Side-chain choices in a minibinder against a ParE-like toxin

The starting design is a helical minibinder of 63 residues: MTKEQIEKLAEDLGPEEIELIKKMGFKTVDELIEELEIYAKDFGSPYMAKILKVVKKYKKKEQ

It sits against a mostly helical face of its target, a bacterial ParE-like toxin domain-containing protein: MKSLTRPSFWRAYATLDPRTREAARRAYRLFAENPAHPSLRFKPLGGYDHVWSVRINEQYRAVDERRGDTIVWVWVGSHNDLDNLFG

Predicted complex (target, then binder):
């Protein structure tokens, strides 16, 4: 599974505090090793065919677009913001 | 990082990249390079690898 990032991901990533940025990096490393790991809750986002969510920790989520065997990271932020943007 | 350093990077980077650098709040060019290396390697980001290349080129000129 190949991973790419869009500038939109980095714009959102830059708004996170350093501790949350580190949590995102840990979640990404775990995802790269085992995307099926239960703590990641890797699942389709409701109402979208190619959009998936990944858990970083209790408060934060990342969103990706799946293109075949490629994962394109498009956003990161709080689960409240996720619900408002995609809910 | 100083206003002069940011302005020199802006000669080779776009406004979106400059805004990212300013928002992340790095104190030094070395700190910026360290983080960009993590992003290019650990995230496998060609976008961040491109930015890293520009910033390393700038650092050579600074010396």
């Amino acid at each position: 599974m190949k991973s790419l990032t869009r500038p939109s991901f980095w714009r959102a990533y830059a708004t996170l505090d350093p501790r949350t940025r580190e949590a995102a990096r840990r979640a990404y490393r775990l995802f790269a090793e085992n995307p099926a790991h239960p703590s990641l809750r890797f699942k389709p986002l409701g109402g979208y065919d190619h959009v998936w969510s990944v858990r970083i920790n209790e408060q934060y989520r990342a969103v990706d677009e799946r293109r075949g065997d490629t994962i394109v990271w498009v956003w990161v932020g709080s689960h409240n913001d996720l619900d408002n943007l995609f809910g | 990082m100083t206003k002069e350093q940011i302005e020199k990077l802006a000669e080779d980077l776009g406004p979106e990249e400059i805004e990212l650098i300013k928002k992340m709040g790095f104190k030094t060019v070395d700190e910026l390079i360290e983080e960009l290396e993590i992003y290019a390697k650990d995230f496998g980001s060609p976008y961040m690898a491109k930015i890293l290349k520009v910033v390393k080129k700038y650092k050579k000129k600074e010396q």

Binder helices 2, 3 and 4 gather around target W10, which touches binder L20, Y39, F43, Y47 and M48. Nearby, binder E16, E35 and D42 form salt bridges with target R11, R25 and R29, respectively. Every structure and binding outcome here comes from calculation, not experiment. Each round compares one replacement with the reference, the best design so far.

Problem 1. What does K23H, in binder helix 2, do to predicted binding?

Solution. It weakens, and the starting design remains the reference. Lysine rests against target A14, whereas the histidine variant cannot be placed reliably, leaving the cause uncertain.

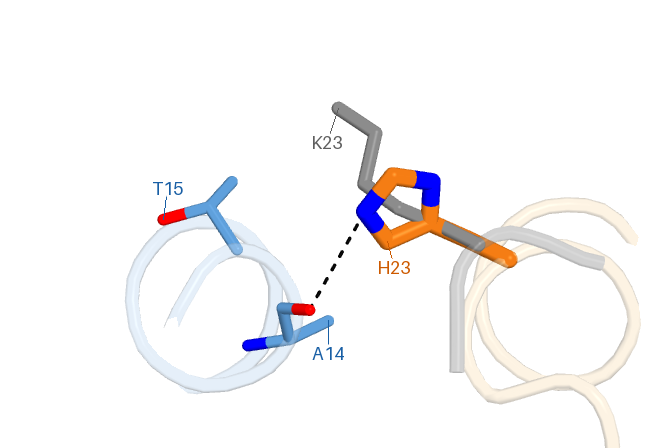
K23H beside target A14 and T15, with the old side chain gray, the new one orange and target residues blue. Each close-up shows one of several predicted models, with close polar atoms joined by dashes; the text counts only contacts that most of the models share.

Problem 2. How does the neighboring replacement M24W fare?

Solution. The calculation disfavors it. Methionine lies against target Y13, A14 and R21. Tryptophan yields no dependable arrangement of the complex, perhaps because its rigid double ring is too bulky here.

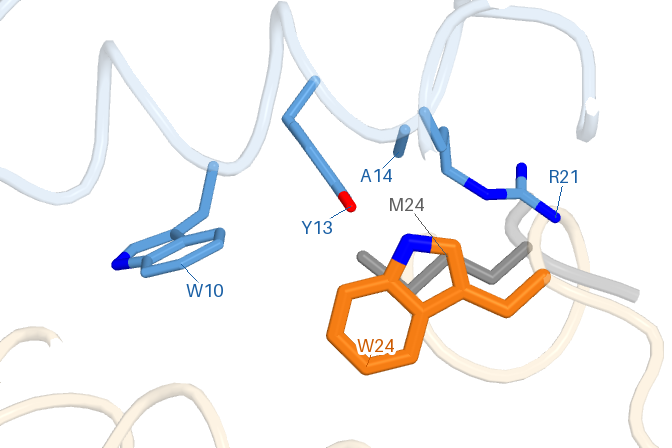
M24W with target W10, Y13, A14 and R21.

Problem 3. What follows from Y39V in binder helix 3?

Solution. Computed binding goes up, and V39 enters the reference. Valine keeps tyrosine's contacts with target W10 and Y13. Binder E35 gains a hydrogen bond to target Y13, while target R25 gains a contact with binder I38 and a salt bridge with binder D42. Binder L20 loses target R11. The smaller side chain may let helix 3 settle closer.

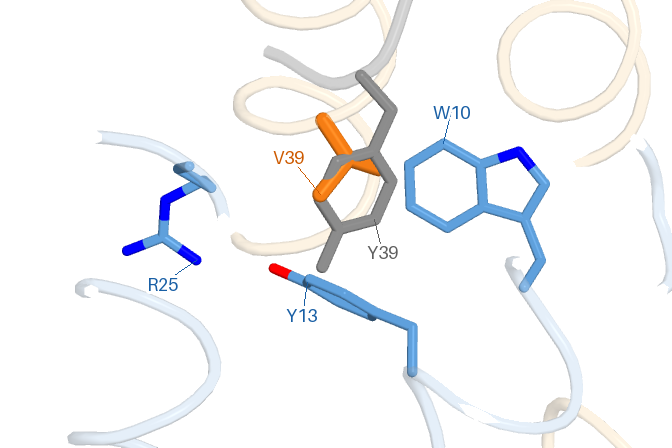
Y39V with target W10, Y13 and R25.

Problem 4. With V39 in place, what does M24F do?

Solution. Predicted binding is much stronger, so F24 is carried forward. Methionine now reaches only target A14, while phenylalanine also meets Y13 and R21. A single ring seems to fit this patch better than tryptophan did, although tryptophan was tried before Y39V.

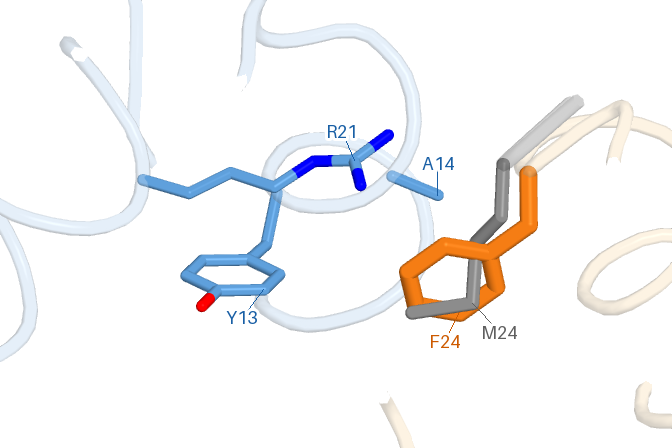
M24F with target Y13, A14 and R21.

Problem 5. How does Y47L, in binder helix 4, compare with the reference?

Solution. Computed binding goes down. Tyrosine touches target P7 and W10, but leucine keeps only P7. Losing the contact between aromatic side chains is the likely cost.

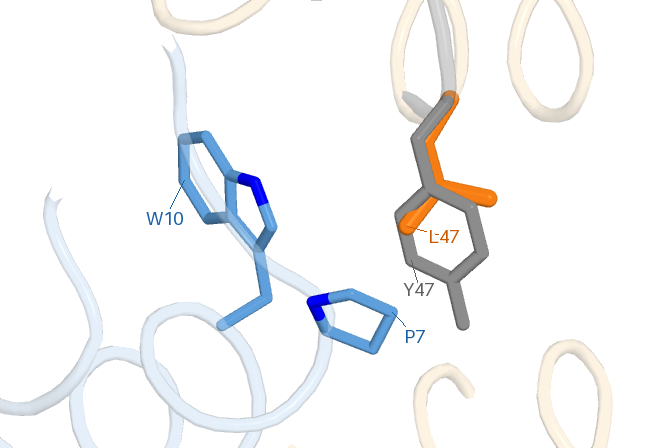
Y47L with target P7 and W10.

Problem 6. What happens with F43D in binder helix 3?

Solution. The calculation strongly disfavors it. Phenylalanine nestles among target F9, W10, Y13, R25 and Y28, and the aspartate variant has no trustworthy placement. Burying a charge among those rings would probably be costly.

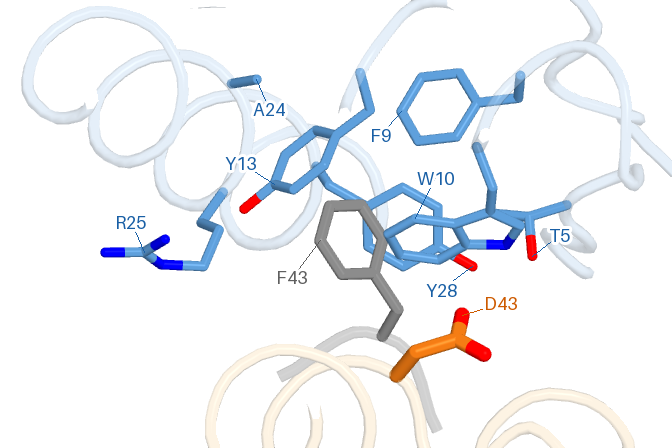
F43D laid onto the earlier design's pose, near target F9, W10, Y13, R25 and Y28.

Problem 7. What is the effect of F26I, in a binder loop?

Solution. Predicted binding is far weaker. Phenylalanine only grazes target R21, and isoleucine makes no consistent contact. However, binder E35 loses both its hydrogen bond to target Y13 and its salt bridge with target R25, suggesting that F26 helps position helix 3.

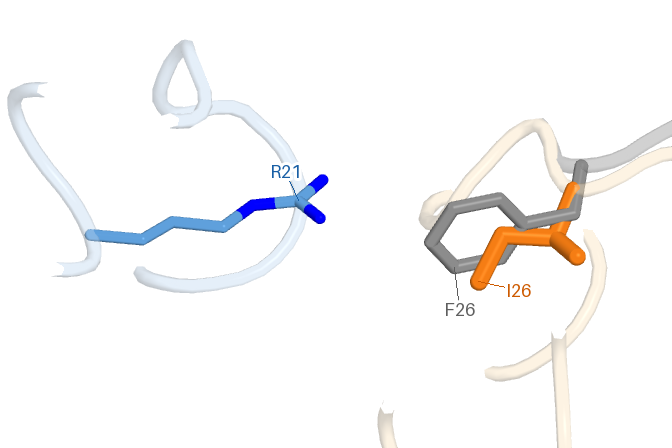
F26I with target R21.

Problem 8. How does L20I, in binder helix 2, turn out?

Solution. It is favored by the calculation, and I20 joins the reference. Leucine touches target W10, while isoleucine reaches R11 too. Binder E16, E19 and K23 also gain contacts with target P7, R11 and T15, respectively. Branching nearer the backbone may seat this helix more snugly.

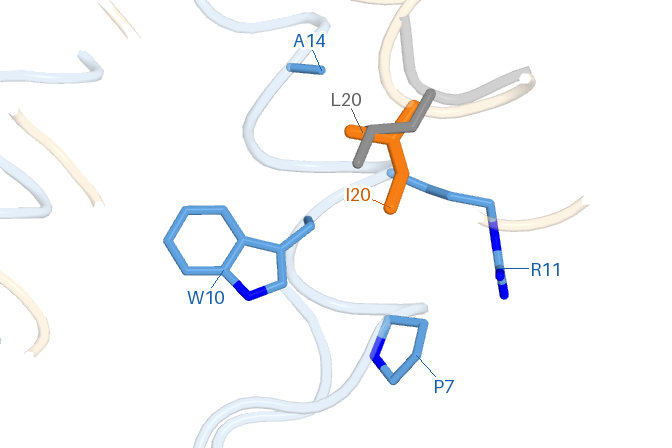
L20I with target P7, W10, R11 and A14.

Problem 9. What about I20M at the same position?

Solution. Computed binding drops, so I20 stays. Both side chains meet target W10 and R11. Binder E16 and E19 even gain salt bridges with target R11, and binder K23 gains target A14. The contacts do not explain this result.

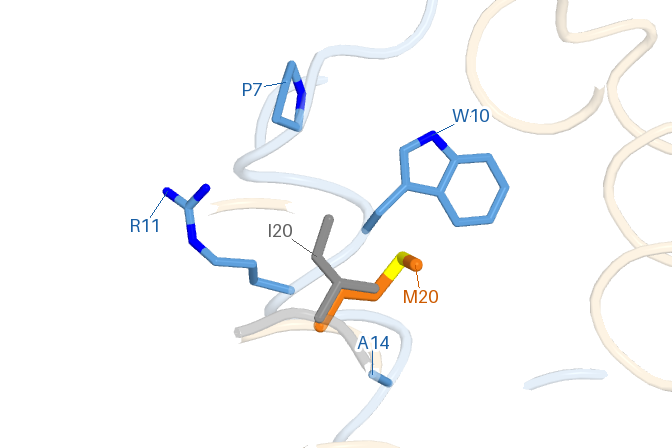
I20M with target P7, W10, R11 and A14.

Problem 10. Where does Y47I leave predicted binding?

Solution. It is much weaker. Isoleucine retains target P7 but gives up W10, and binder I20 and K23 lose target R11 and T15, respectively. A new contact between binder S45 and target W10 apparently cannot stand in for the ring.

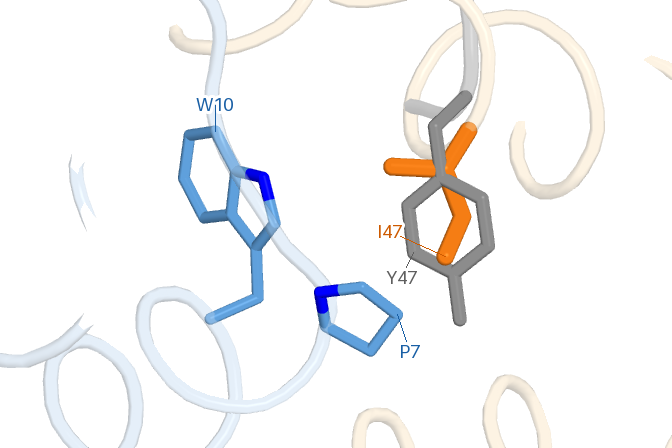
Y47I with target P7 and W10.

Problem 11. What comes of introducing a positive charge with Y47R?

Solution. Computed binding falls sharply. Arginine likewise touches target P7 without W10, and the same helix 2 contacts disappear as in the previous round. Length seems to be no substitute for tyrosine's aromatic face.

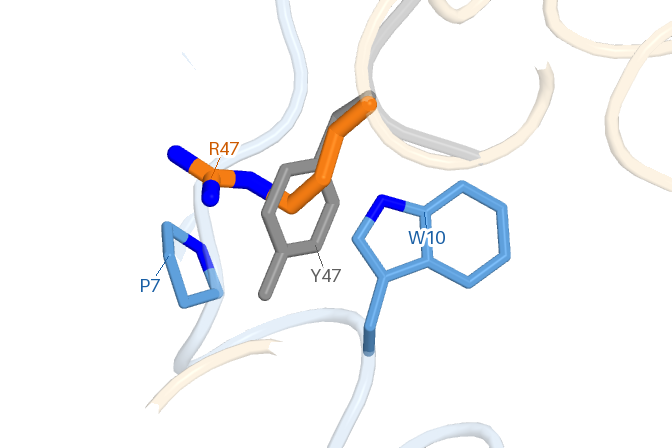
Y47R with target P7 and W10.

Problem 12. How does the calculation judge V39W?

Solution. It is heavily disfavored. Tryptophan keeps valine's contacts with target W10 and Y13, adds F9, R25 and Y28, and hydrogen-bonds to Y13. Despite further gains elsewhere, binder D42 loses its salt bridges with target R25 and R29. The large ring may disrupt charge pairs worth more than the added contacts.

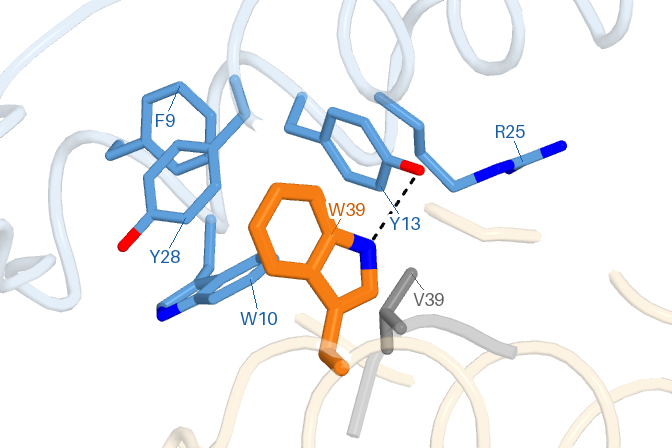
V39W with target F9, W10, Y13, R25 and Y28.

Problem 13. What does F43R do?

Solution. Predicted binding weakens greatly. Phenylalanine occupies the aromatic patch around target W10, but with arginine the binder's position becomes uncertain. A positive charge probably suits neither these nonpolar surroundings nor nearby target R25.

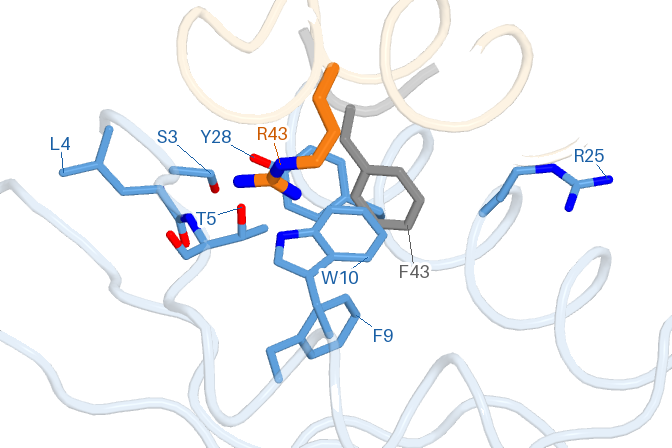
F43R laid onto the earlier design's pose, near target F9, W10, R25 and Y28.

Problem 14. What happens when E35M removes a charge from binder helix 3?

Solution. Computed binding goes down steeply. Glutamate hydrogen-bonds to target Y13 and pairs with target R25. Methionine has no carboxylate for either job, which may be why no convincing complex emerges.

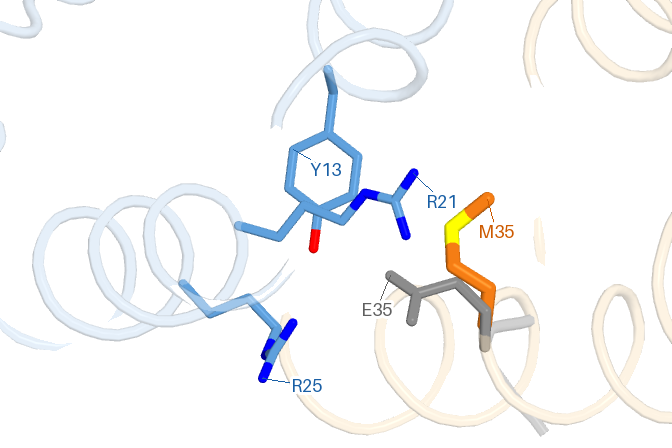
E35M laid onto the earlier design's pose, near target Y13, R21 and R25.

Problem 15. How does adding a charge with I20E fare?

Solution. The calculation disfavors it by a wide margin. Isoleucine lies against target W10 and R11, while the glutamate variant finds no reliable seat. Although an acid could pair with arginine, covering the tryptophan with nonpolar surface seems to matter more.

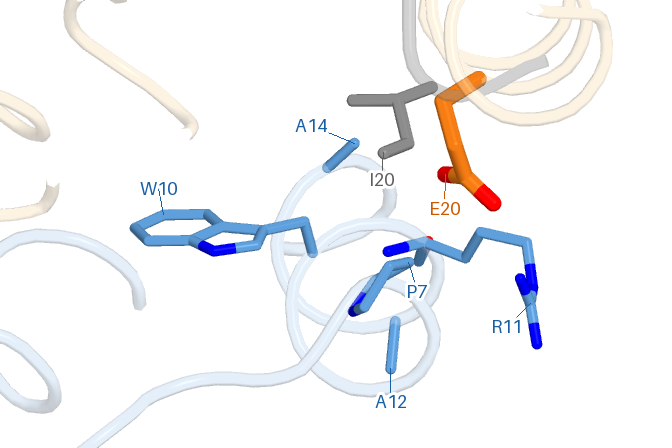
I20E laid onto the earlier design's pose, near target P7, W10, R11 and A14.

Problem 16. What results from exchanging rings with Y47H?

Solution. Predicted binding is far weaker. Histidine keeps target P7 and loses W10, while target R11 gains a salt bridge with binder E16 but loses binder K23. This smaller, more polar ring appears unable to span the surface that tyrosine covers.

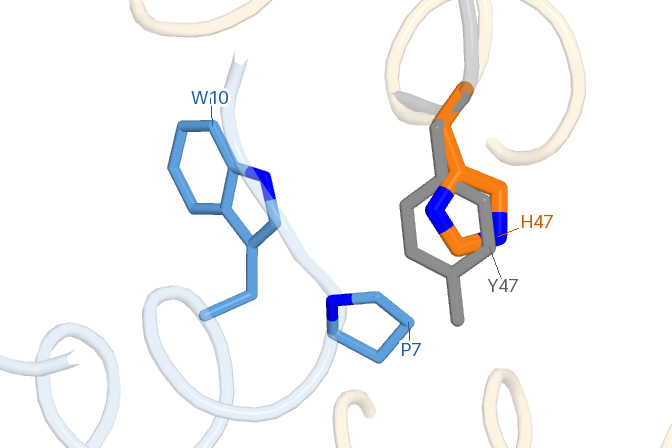
Y47H with target P7 and W10.

Problem 17. How does F43V compare with the reference?

Solution. Computed binding is about the same, and F43 is retained. Valine holds target W10, R25 and Y28 but loses F9 and Y13, while binder S45 picks up target W10. Set beside aspartate and arginine, this suggests that nonpolar character matters more here than a ring.

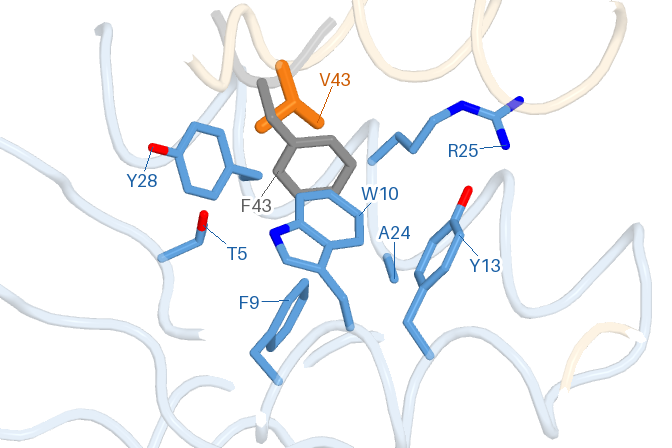
F43V with target F9, W10, Y13, R25 and Y28.

Problem 18. What is the outcome of F24D?

Solution. Computed binding drops a long way. Phenylalanine covers target Y13, A14 and R21, and the aspartate variant cannot be positioned with confidence. A short, charged side chain presumably cannot supply that broad contact, even beside an arginine.

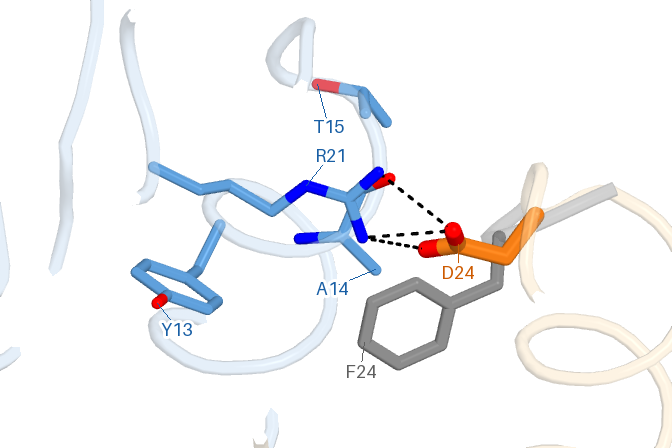
F24D with target Y13, A14, T15 and R21.

Problem 19. What does E19Q, in binder helix 2, do?

Solution. Predicted binding is essentially unchanged, so the reference keeps E19. Both side chains touch target R11, although binder K23 loses its contact with that residue. The charge at binder position 19 appears dispensable.

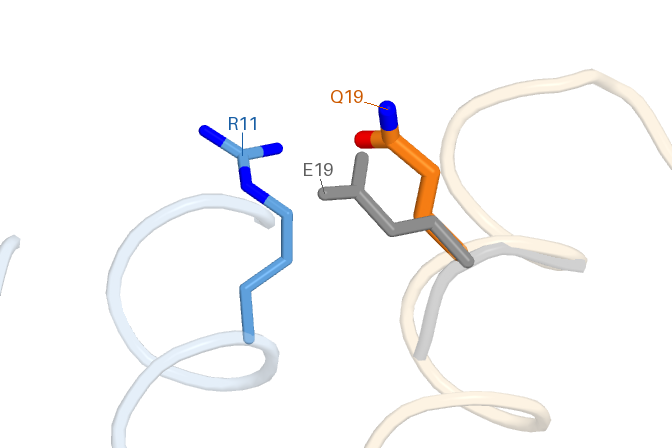
E19Q with target R11.

The best design overall carries L20I, M24F and Y39V, and its predicted binding is far stronger than that of the start: MTKEQIEKLAEDLGPEEIEIIKKFGFKTVDELIEELEIVAKDFGSPYMAKILKVVKKYKKKEQ

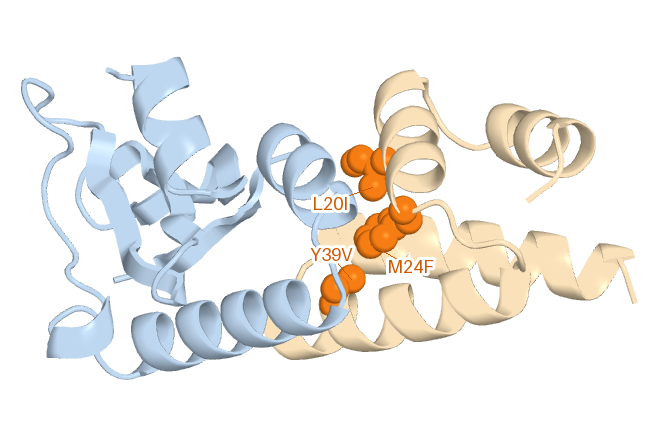
The final complex, with the target pale blue, the binder pale orange and side chains that differ from the start as orange spheres.

The predictions favor a binder that surrounds target W10 and Y13 with closely fitted, largely nonpolar side chains. On binder helix 2, that means isoleucine at 20 and phenylalanine at 24. On helix 3, position 39 does better with valine than with a large ring, while 43 accepts phenylalanine or valine. On helix 4, tyrosine is the only residue tried at 47 that reaches both target P7 and W10.

Around this core, the predictions favor keeping binder E35 paired with target Y13 and R25, and binder D42 with target R25 and R29. They also favor retaining binder F26, which may support the interface indirectly. They disfavor charges at binder positions 20, 24, 43 and 47, histidine at 23, and tryptophan at 24 or 39, even where a larger side chain touches more of the target.